The target is AMED_5909 family protein from Pseudonocardiaceae, and the binder is a nanobody.

Target sequence: MDERRPAAVWQDVQACQTLMQVHEALARLRPPKGADAARWVTYRRRSAAAYEQIADIDRGHHHEALYWAQRERTQANEIARHGVPKPGGSGAGQS

Starting nanobody sequence: EVQLVESGGGLVQAGGSLRLSCAASGFTISNATVYWYRQAPGKEREWVAAIITEEFILYADSVKGRFTISRDNSKNTVYLQMNSLKPEDTAVYYCNVRREPDFFRREFYWGQGTQVTVSS

Modelled complex:
Amino acid sequence: MDERRPAAVWQDVQACQTLMQVHEALARLRPPKGADAARWVTYRRRSAAAYEQIADIDRGHHHEALYWAQRERTQANEIARHGVPKPGGSGAGQS
Amino acid sequence: EVQLVESGGGLVQAGGSLRLSCAASGFTISNATVYWYRQAPGKEREWVAAIITEEFILYADSVKGRFTISRDNSKNTVYLQMNSLKPEDTAVYYCNVRREPDFFRREFYWGQGTQVTVSS
Repeated sequence: MDERRPAAVWQDVQACQTLMQVHEALARLRPPKGADAARWVTYRRRSAAAYEQIADIDRGHHHEALYWAQRERTQANEIARHGVPKPGGSGAGQS
Repeated sequence: EVQLVESGGGLVQAGGSLRLSCAASGFTISNATVYWYRQAPGKEREWVAAIITEEFILYADSVKGRFTISRDNSKNTVYLQMNSLKPEDTAVYYCNVRREPDFFRREFYWGQGTQVTVSS
């Protein structure tokens, strides 16, 4: 068995039992800086699906998980329409 | 350079109160999602409370009505007010911050924890 930490895979997300585990697994699966729009859209849409799935497993966090799922879908739609934001561009805070 | 420092723990009698602080440095906490977790001896870490946004605050069933999370942006600090403490609340309490530094990134940071001990 390889002692090195293997690269994160989407199957790790499917095995999650808590919302926090999903948060952490998705952070590890983030596309590299410079990835194209299609890769970012796929990542965001798969992330939304993961949050929707965990909402029914980690039921104490049902509404929070759905909140994060909707945010991922919104971001995926923004990228699909407008492309990837410029590197170092705005990440200005919002409420 | 990011640091989270929990404080305010201690020994308290059952029925008492404590206020925990999670002070952030290296970033502004006002736009962050902040979680409180705890880990009792021999148990897995469990979620306690979250401030997702100013209008979206959540509590575990075991602490609902007794614990209150709040944020003071002027001090870059999140608080957990713990009232009506019970021996089963004994644990190391951790804060955890979720940041979105830009459009594409998510980051998590953990503090080192503060001990809360509730004697019967």

All the structures and binding outcomes described here were predicted by computer, not measured in the laboratory.

## Variant 1: Pro101 to Asp

Pro101 to Asp left the computed binding about where it was, so the starting design remained the baseline. Residues are numbered sequentially along each chain, which puts binder Pro101 in CDR3. Neither Pro101 nor Asp101 made a steady contact with the target. Nearby, binder Phe108 picked up packing against target Ala27, and binder Arg98 no longer sat close to the like-charged target Arg71. A side chain that does not touch the target probably has little direct influence on binding, which would fit the flat result.

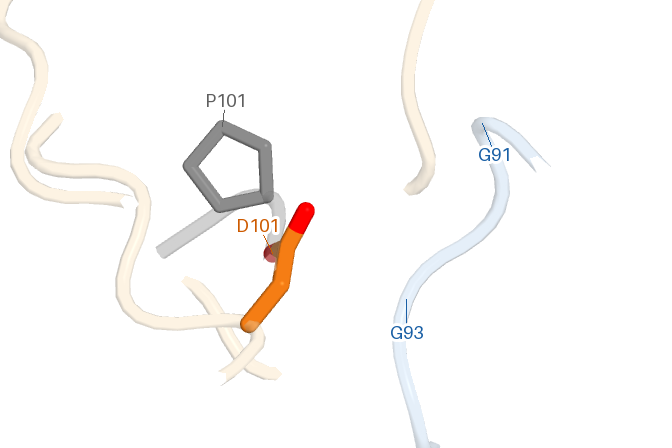
Close-up of the Pro101 to Asp mutation, with the old side chain in gray, the new one in orange, and target residues Gly91 and Gly93 in blue. Only one of the repeated predictions is pictured each time, with dashes for its possible hydrogen bonds; the description keeps to bonds found in a majority of the models.

## Variant 2: Phe104 to Gly

Phe104 to Gly was predicted to diminish binding, and the baseline did not change. In the baseline, the ring of Phe104, in CDR3, packed against target Trp40 and Val84. Glycine has no side chain to offer these two nonpolar neighbors, and the model could not place the mutated residue reliably. The likely reason for the predicted loss is the missing hydrophobic bulk.

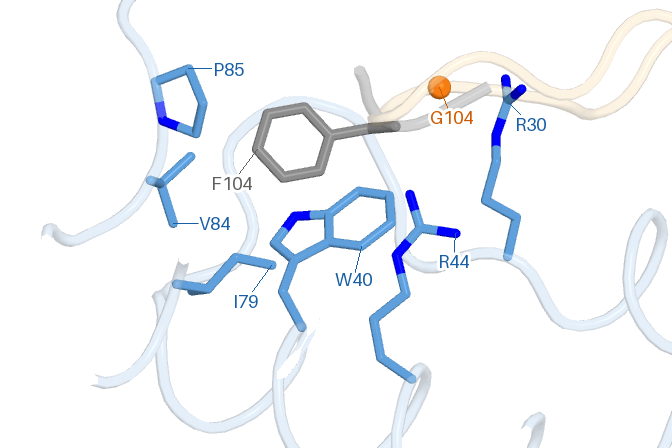
Close-up of the Phe104 to Gly mutation, laid onto the earlier design's pose, with target residues Arg30, Trp40, Arg44, Ile79, Val84 and Pro85.

## Variant 3: Arg98 to Phe

With Arg98 to Phe, the modelled interaction got stronger, and this variant became the new baseline. Arg98, in CDR3, had packed against target His23 and Trp68 while lying close to target Arg71, a residue of the same charge. Phe98 kept both packing partners and removed the like charge. Elsewhere, binder Arg106 gained a hydrogen bond to target Tyr51, and binder Phe108 gained packing on target Met20. An uncharged aromatic ring probably suits the aromatic pair His23 and Trp68 better than a charged chain does.

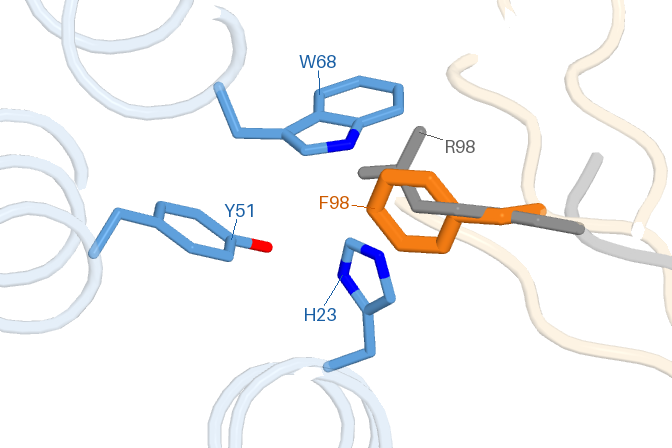
Close-up of the Arg98 to Phe mutation, with target residues His23, Tyr51 and Trp68.

## Variant 4: Tyr35 to Asn and Phe103 to Asn

Together, Tyr35 to Asn and Phe103 to Asn were computed to be highly unfavorable, so the baseline with Phe98 stayed in place. Tyr35, in CDR1, had packed against target Met20, His23 and Glu64 and formed hydrogen bonds to His23 and Glu64. Phe103, in CDR3, had packed against target Gln75 and Pro85, and its backbone had bonded to target Arg44. Neither asparagine could be positioned dependably. Losing two aromatic side chains at once plausibly explains the large predicted drop, but this variant cannot say which loss mattered more.

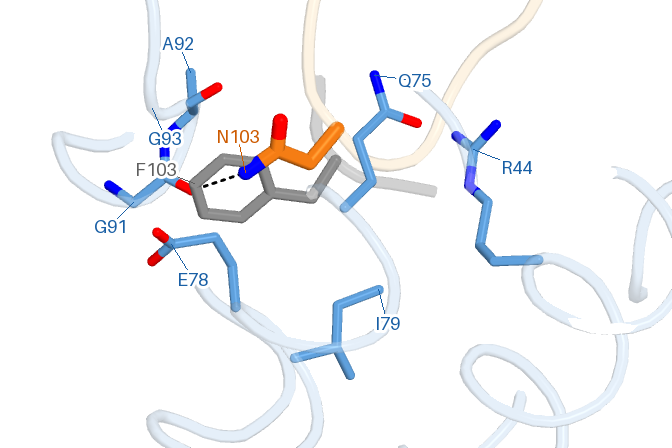
Close-up of the Phe103 to Asn mutation, with target residues Arg44, Gln75, Glu78, Ile79, Gly91, Ala92 and Gly93.

## Variant 5: Tyr35 to Leu

Computed binding went down sharply with Tyr35 to Leu, and the baseline was kept. This mutation tested the CDR1 position alone. Leucine is nonpolar, as much of the tyrosine ring is, but it has no hydroxyl group and no aromatic ring. It therefore could not replace the hydrogen bonds to target His23 and Glu64, and the model found no trustworthy placement for it. The inference is that greasy bulk alone is not enough beside these polar target residues.

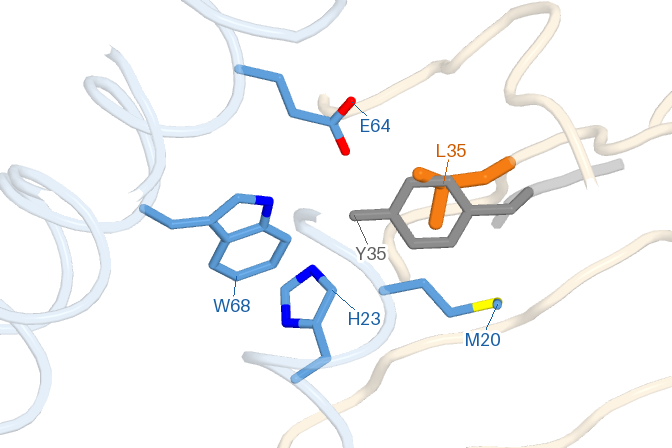
Close-up of the Tyr35 to Leu mutation, with target residues Met20, His23, Glu64 and Trp68.

## Variant 6: Phe56 to Leu

Phe56 to Leu was predicted to diminish binding, so the baseline again went forward unchanged. Phe56, in CDR2, had packed against target His63, Glu64 and Tyr67. Leu56 kept only the contact with Tyr67. Binder Thr53 gained packing on that same tyrosine, but this did not offset the predicted loss. Leucine is smaller than phenylalanine and lacks its flat ring, which probably explains why it covered less of the target here.

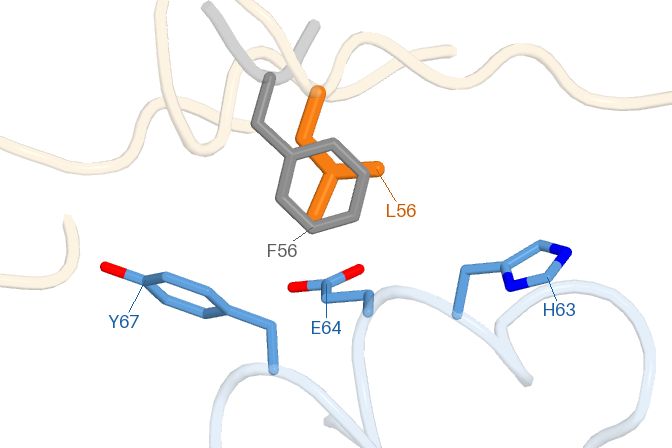
Close-up of the Phe56 to Leu mutation, with target residues His63, Glu64 and Tyr67.

## Variant 7: Arg106 to Lys

Arg106 to Lys made almost no difference to the modelled interaction, and the baseline stood. In CDR3, Arg106 had packed against target Leu26, Ala27 and Tyr43, formed hydrogen bonds to Tyr43 and Tyr51, and made a salt bridge with Glu72. It also lay near the like-charged Arg44. Lys106 kept the salt bridge, the packing on Tyr43 and the unfavorable closeness to Arg44, while its backbone bonded to target Arg30. Since both side chains carry a positive charge, the main electrostatic gains and costs probably stayed similar.

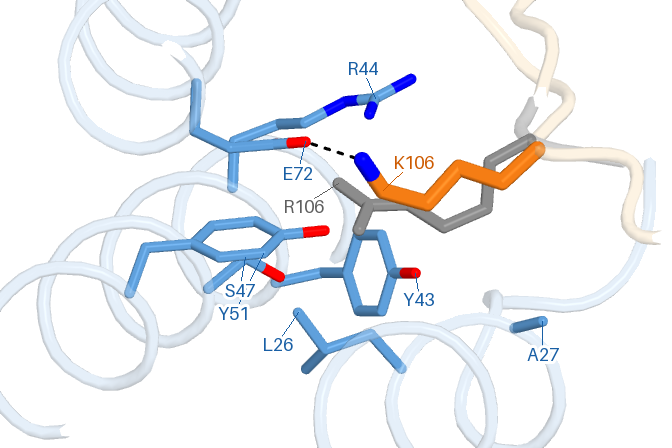
Close-up of the Arg106 to Lys mutation, with target residues Leu26, Ala27, Tyr43, Arg44, Ser47, Tyr51 and Glu72.

## Variant 8: Asn31 to Thr and Arg106 to Val

The pair Asn31 to Thr and Arg106 to Val was predicted to boost binding, and both mutations entered the new baseline. Residue 31, in CDR1, had no steady target contact before or after. Val106 gave up the salt bridge with target Glu72 and the tyrosine hydrogen bonds, and packed instead on target Ala27 and Arg30. Binder Glu100 gained a salt bridge with Arg30, while Phe103 gained packing on target Trp40 and a backbone hydrogen bond to Arg30. Removing a positive charge from the neighborhood of target Arg44 may have helped, though the two mutations were never separated.

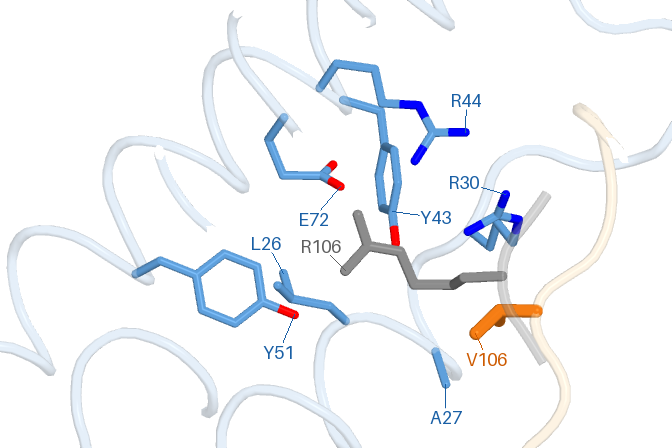
Close-up of the Arg106 to Val mutation, with target residues Leu26, Ala27, Arg30, Tyr43, Arg44, Tyr51 and Glu72.

## Variant 9: Phe104 to Pro and Phe108 to Arg

Phe104 to Pro combined with Phe108 to Arg was computed to be strongly unfavorable, leaving the baseline as it was. Both positions are in CDR3. Phe104 had packed against target Trp40, Lys86 and Pro87, with a backbone hydrogen bond to Arg30, and Phe108 had packed against target Met20, His23 and Glu24. Neither replacement settled into a reliable position. Two aromatic contact residues were lost together, a plausible cause of the large predicted decline, but their shares cannot be told apart.

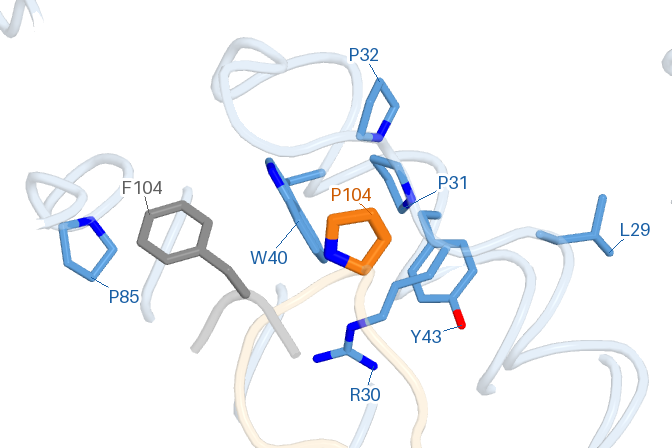
Close-up of the Phe104 to Pro mutation, laid onto the earlier design's pose, with target residues Leu29, Arg30, Pro31, Pro32, Trp40, Tyr43 and Pro85.

## Variant 10: Phe98 to Val

The modelled interaction became much weaker with Phe98 to Val, and the baseline kept its phenylalanine. Phe98 had packed against target His23 and Trp68. Valine is also nonpolar, but it is smaller and has no ring, and the model could not settle on a position for it. Taken with the earlier change from arginine, this suggests that the site rewards aromatic bulk, not merely the absence of charge.

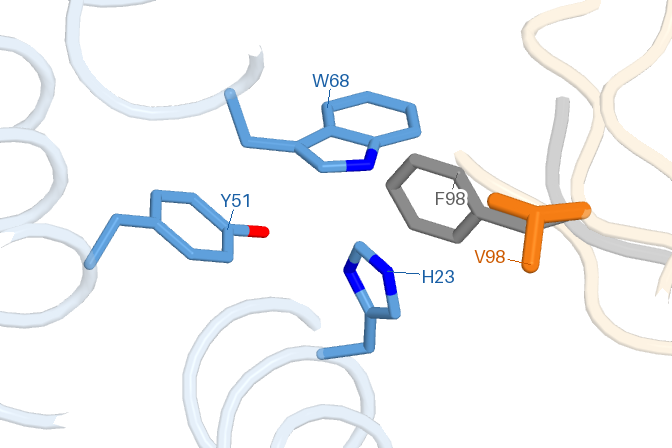
Close-up of the Phe98 to Val mutation, with target residues His23, Tyr51 and Trp68.

## Variant 11: Phe108 to Tyr

Phe108 to Tyr was computed to be unfavorable, so it was not carried forward. Phe108 had packed against target Met20, His23 and Glu24, whereas Tyr108 kept only Glu24. Binder Tyr35 also lost its packing on Met20. The two side chains differ by a single hydroxyl group, so the added polarity is the probable reason that this partly nonpolar patch was less well covered.

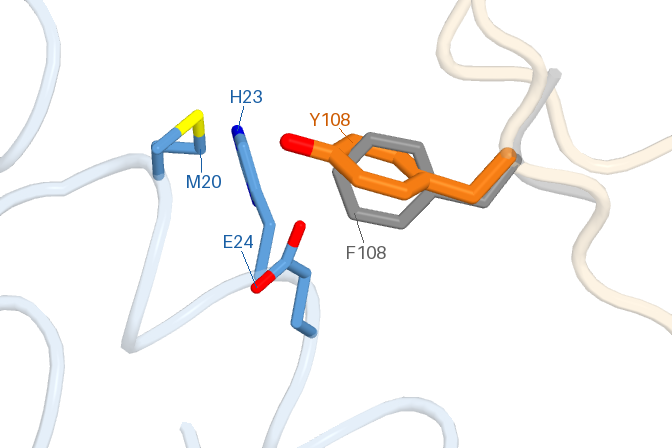
Close-up of the Phe108 to Tyr mutation, with target residues Met20, His23 and Glu24.

## Variant 12: Phe104 to Met

Computed binding went down with Phe104 to Met, and the baseline remained. Met104 still packed against target Trp40 and gained Lys33, but it lost Lys86, Pro87 and the backbone hydrogen bond to Arg30. Nearby, binder Phe103 lost its packing on target Ile79. Methionine is nonpolar and fairly large, so the missing piece is probably the aromatic ring.

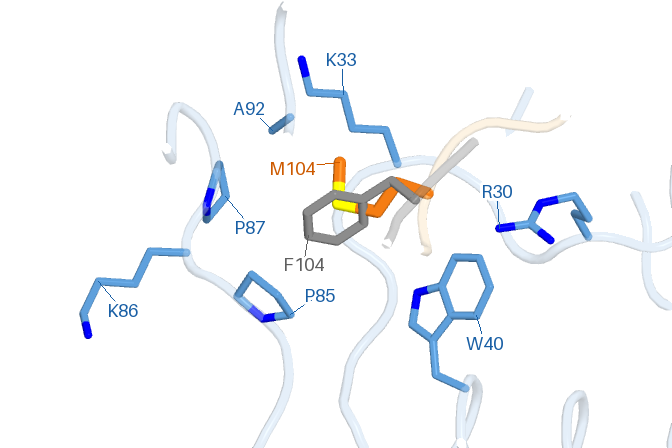
Close-up of the Phe104 to Met mutation, with target residues Arg30, Lys33, Trp40, Pro85, Lys86, Pro87 and Ala92.

## Variant 13: Tyr35 to Leu, on the newer baseline

Tyr35 to Leu was again predicted to diminish binding by a wide margin, and the baseline held. The mutation was the same as in variant 5, but the surroundings now included Thr31 and Val106. Tyr35 was packing against target Met20 and Glu64 and hydrogen bonding to His23 and Glu64. Leu35 again had no dependable placement. The likely explanation is unchanged: leucine cannot supply the lost polar contacts.

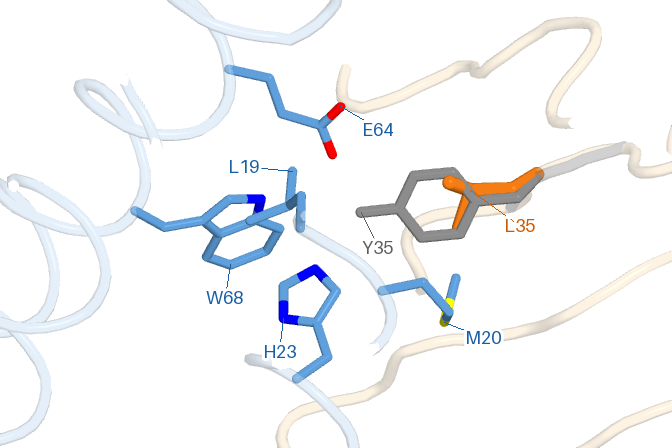
Close-up of the Tyr35 to Leu mutation, laid onto the earlier design's pose, with target residues Leu19, Met20, His23, Glu64 and Trp68.

## Variant 14: Phe108 to Ile

Phe108 to Ile was computed to be favorable, and Ile108 joined the baseline. The new side chain packed against target His23 and Glu24 but no longer touched Met20. The contact list therefore does not explain the predicted gain, since it became shorter. What can be said is that this CDR3 position accepts a nonpolar side chain without a ring.

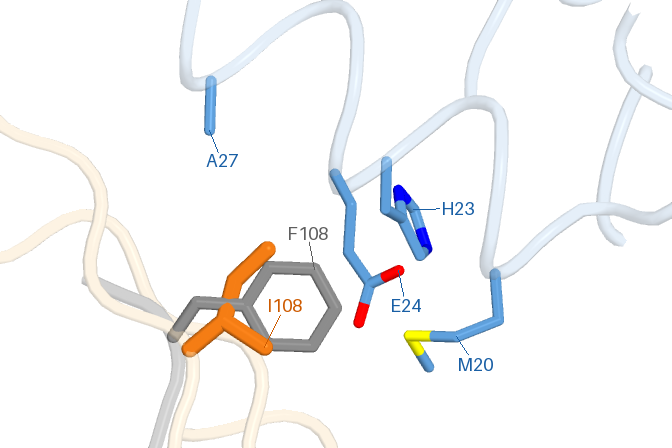
Close-up of the Phe108 to Ile mutation, with target residues Met20, His23, Glu24 and Ala27.

## Variant 15: Tyr35 to Phe and Pro101 to Ile

Tyr35 to Phe and Pro101 to Ile together made the modelled interaction far weaker, so neither was kept. Phe35 retains the aromatic ring but lacks the hydroxyl group, and so cannot reproduce the side-chain hydrogen bonding of tyrosine. Pro101 had no steady target contact to lose. Neither new residue was placed with any certainty. The missing hydroxyl is a reasonable suspect, but Ile101 may have contributed.

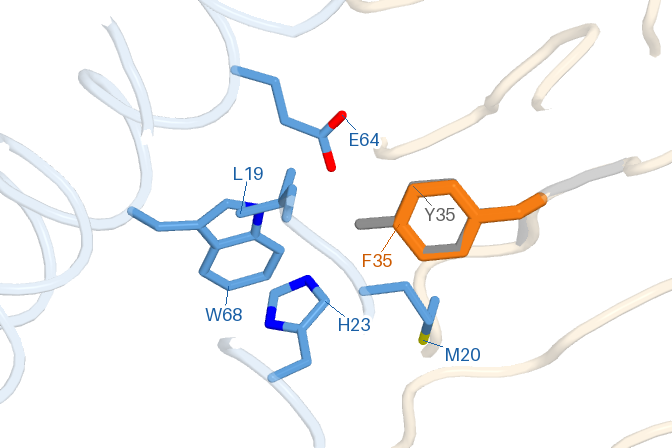
Close-up of the Tyr35 to Phe mutation, laid onto the earlier design's pose, with target residues Leu19, Met20, His23, Glu64 and Trp68.

## Variant 16: Thr33 to Gln

A large drop in computed binding followed Thr33 to Gln, and the baseline was retained. Thr33, in CDR1, packed against target Trp68, and so did Gln33. The differences lay next door: binder Tyr35 lost its packing on target Met20 and His23, and binder Asn96 lost Met20. Glutamine is longer than threonine, and its extra size may have disturbed these neighbors.

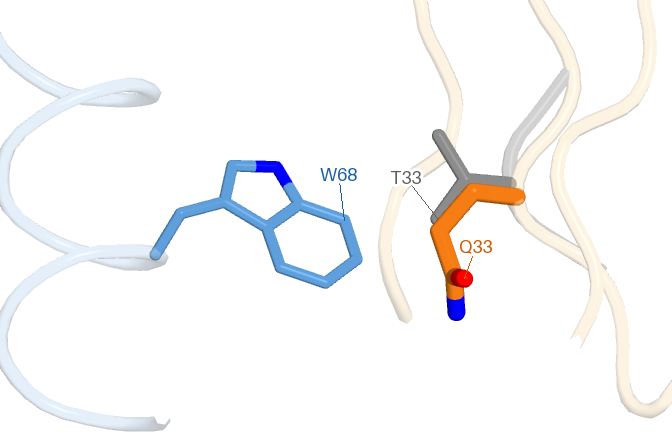
Close-up of the Thr33 to Gln mutation, with target residue Trp68.

## Variant 17: Glu55 to Arg and Leu58 to Phe

Glu55 to Arg with Leu58 to Phe left predicted binding essentially level, and the baseline was not replaced. Both residues are in CDR2. Position 55 had no steady target contact in either form. Phe58 kept Leu58's packing on target Glu64 and added His63, while binder Trp47 gained Gly60 and binder Ile52 gained Trp68. The contacts do not explain why these additions brought no predicted gain.

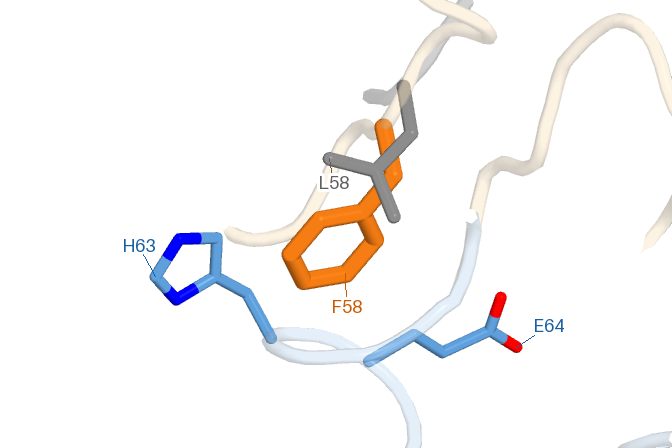
Close-up of the Leu58 to Phe mutation, with target residues His63 and Glu64.

## The final design

The best design overall was variant 14, which carries Thr31, Phe98, Val106 and Ile108. Its binding is predicted to be far stronger than that of the starting design.

Final nanobody sequence: EVQLVESGGGLVQAGGSLRLSCAASGFTISTATVYWYRQAPGKEREWVAAIITEEFILYADSVKGRFTISRDNSKNTVYLQMNSLKPEDTAVYYCNVFREPDFFRVEIYWGQGTQVTVSS

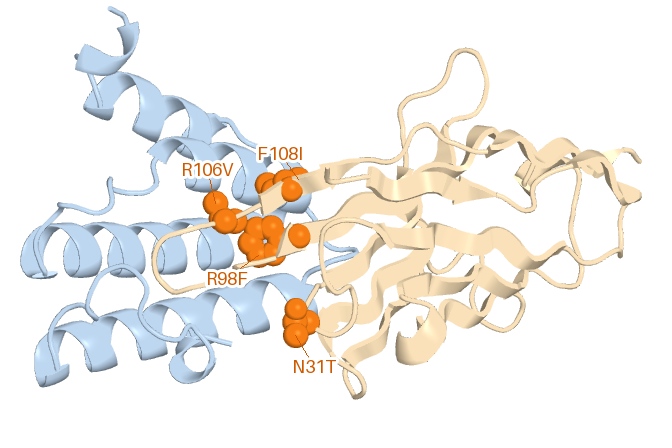
The whole final complex, with the target in pale blue, the binder in pale orange, and the side chains that differ from the start shown as orange spheres.

## What this target wants from a binder

The predictions favor a binder that meets target Met20, His23, Glu64 and Trp68 with aromatic side chains, one of them able to hydrogen bond. Position 35 calls for tyrosine: leucine failed twice in the predictions, and phenylalanine and asparagine did poorly in paired variants. Position 98 favors phenylalanine over both arginine and valine. Next to them, position 33 is best kept small, as threonine.

Positions 56 and 104 also favor phenylalanine, the first against His63, Glu64 and Tyr67, the second against Trp40 and the loop around Lys86 and Pro87. Phe103 contacts the target too, but it was tested only alongside a change at Tyr35, so its own importance is unsettled.

Position 108 favors a nonpolar residue, with isoleucine ahead of phenylalanine and tyrosine behind both. At position 106, swapping one positive charge for another changed little, while valine came with a predicted gain that it shares with Thr31. Glu100 was never varied, but in the final model it forms salt bridges with target Arg30, Arg44 and Arg71, a good reason to keep an acidic residue there.

The predictions advise against trimming the aromatic residues at 35, 56, 98 and 104, and against adding bulk at 33. Position 101 tolerated aspartate, and changes at 55 and 58 together had little effect, so these places look less decisive.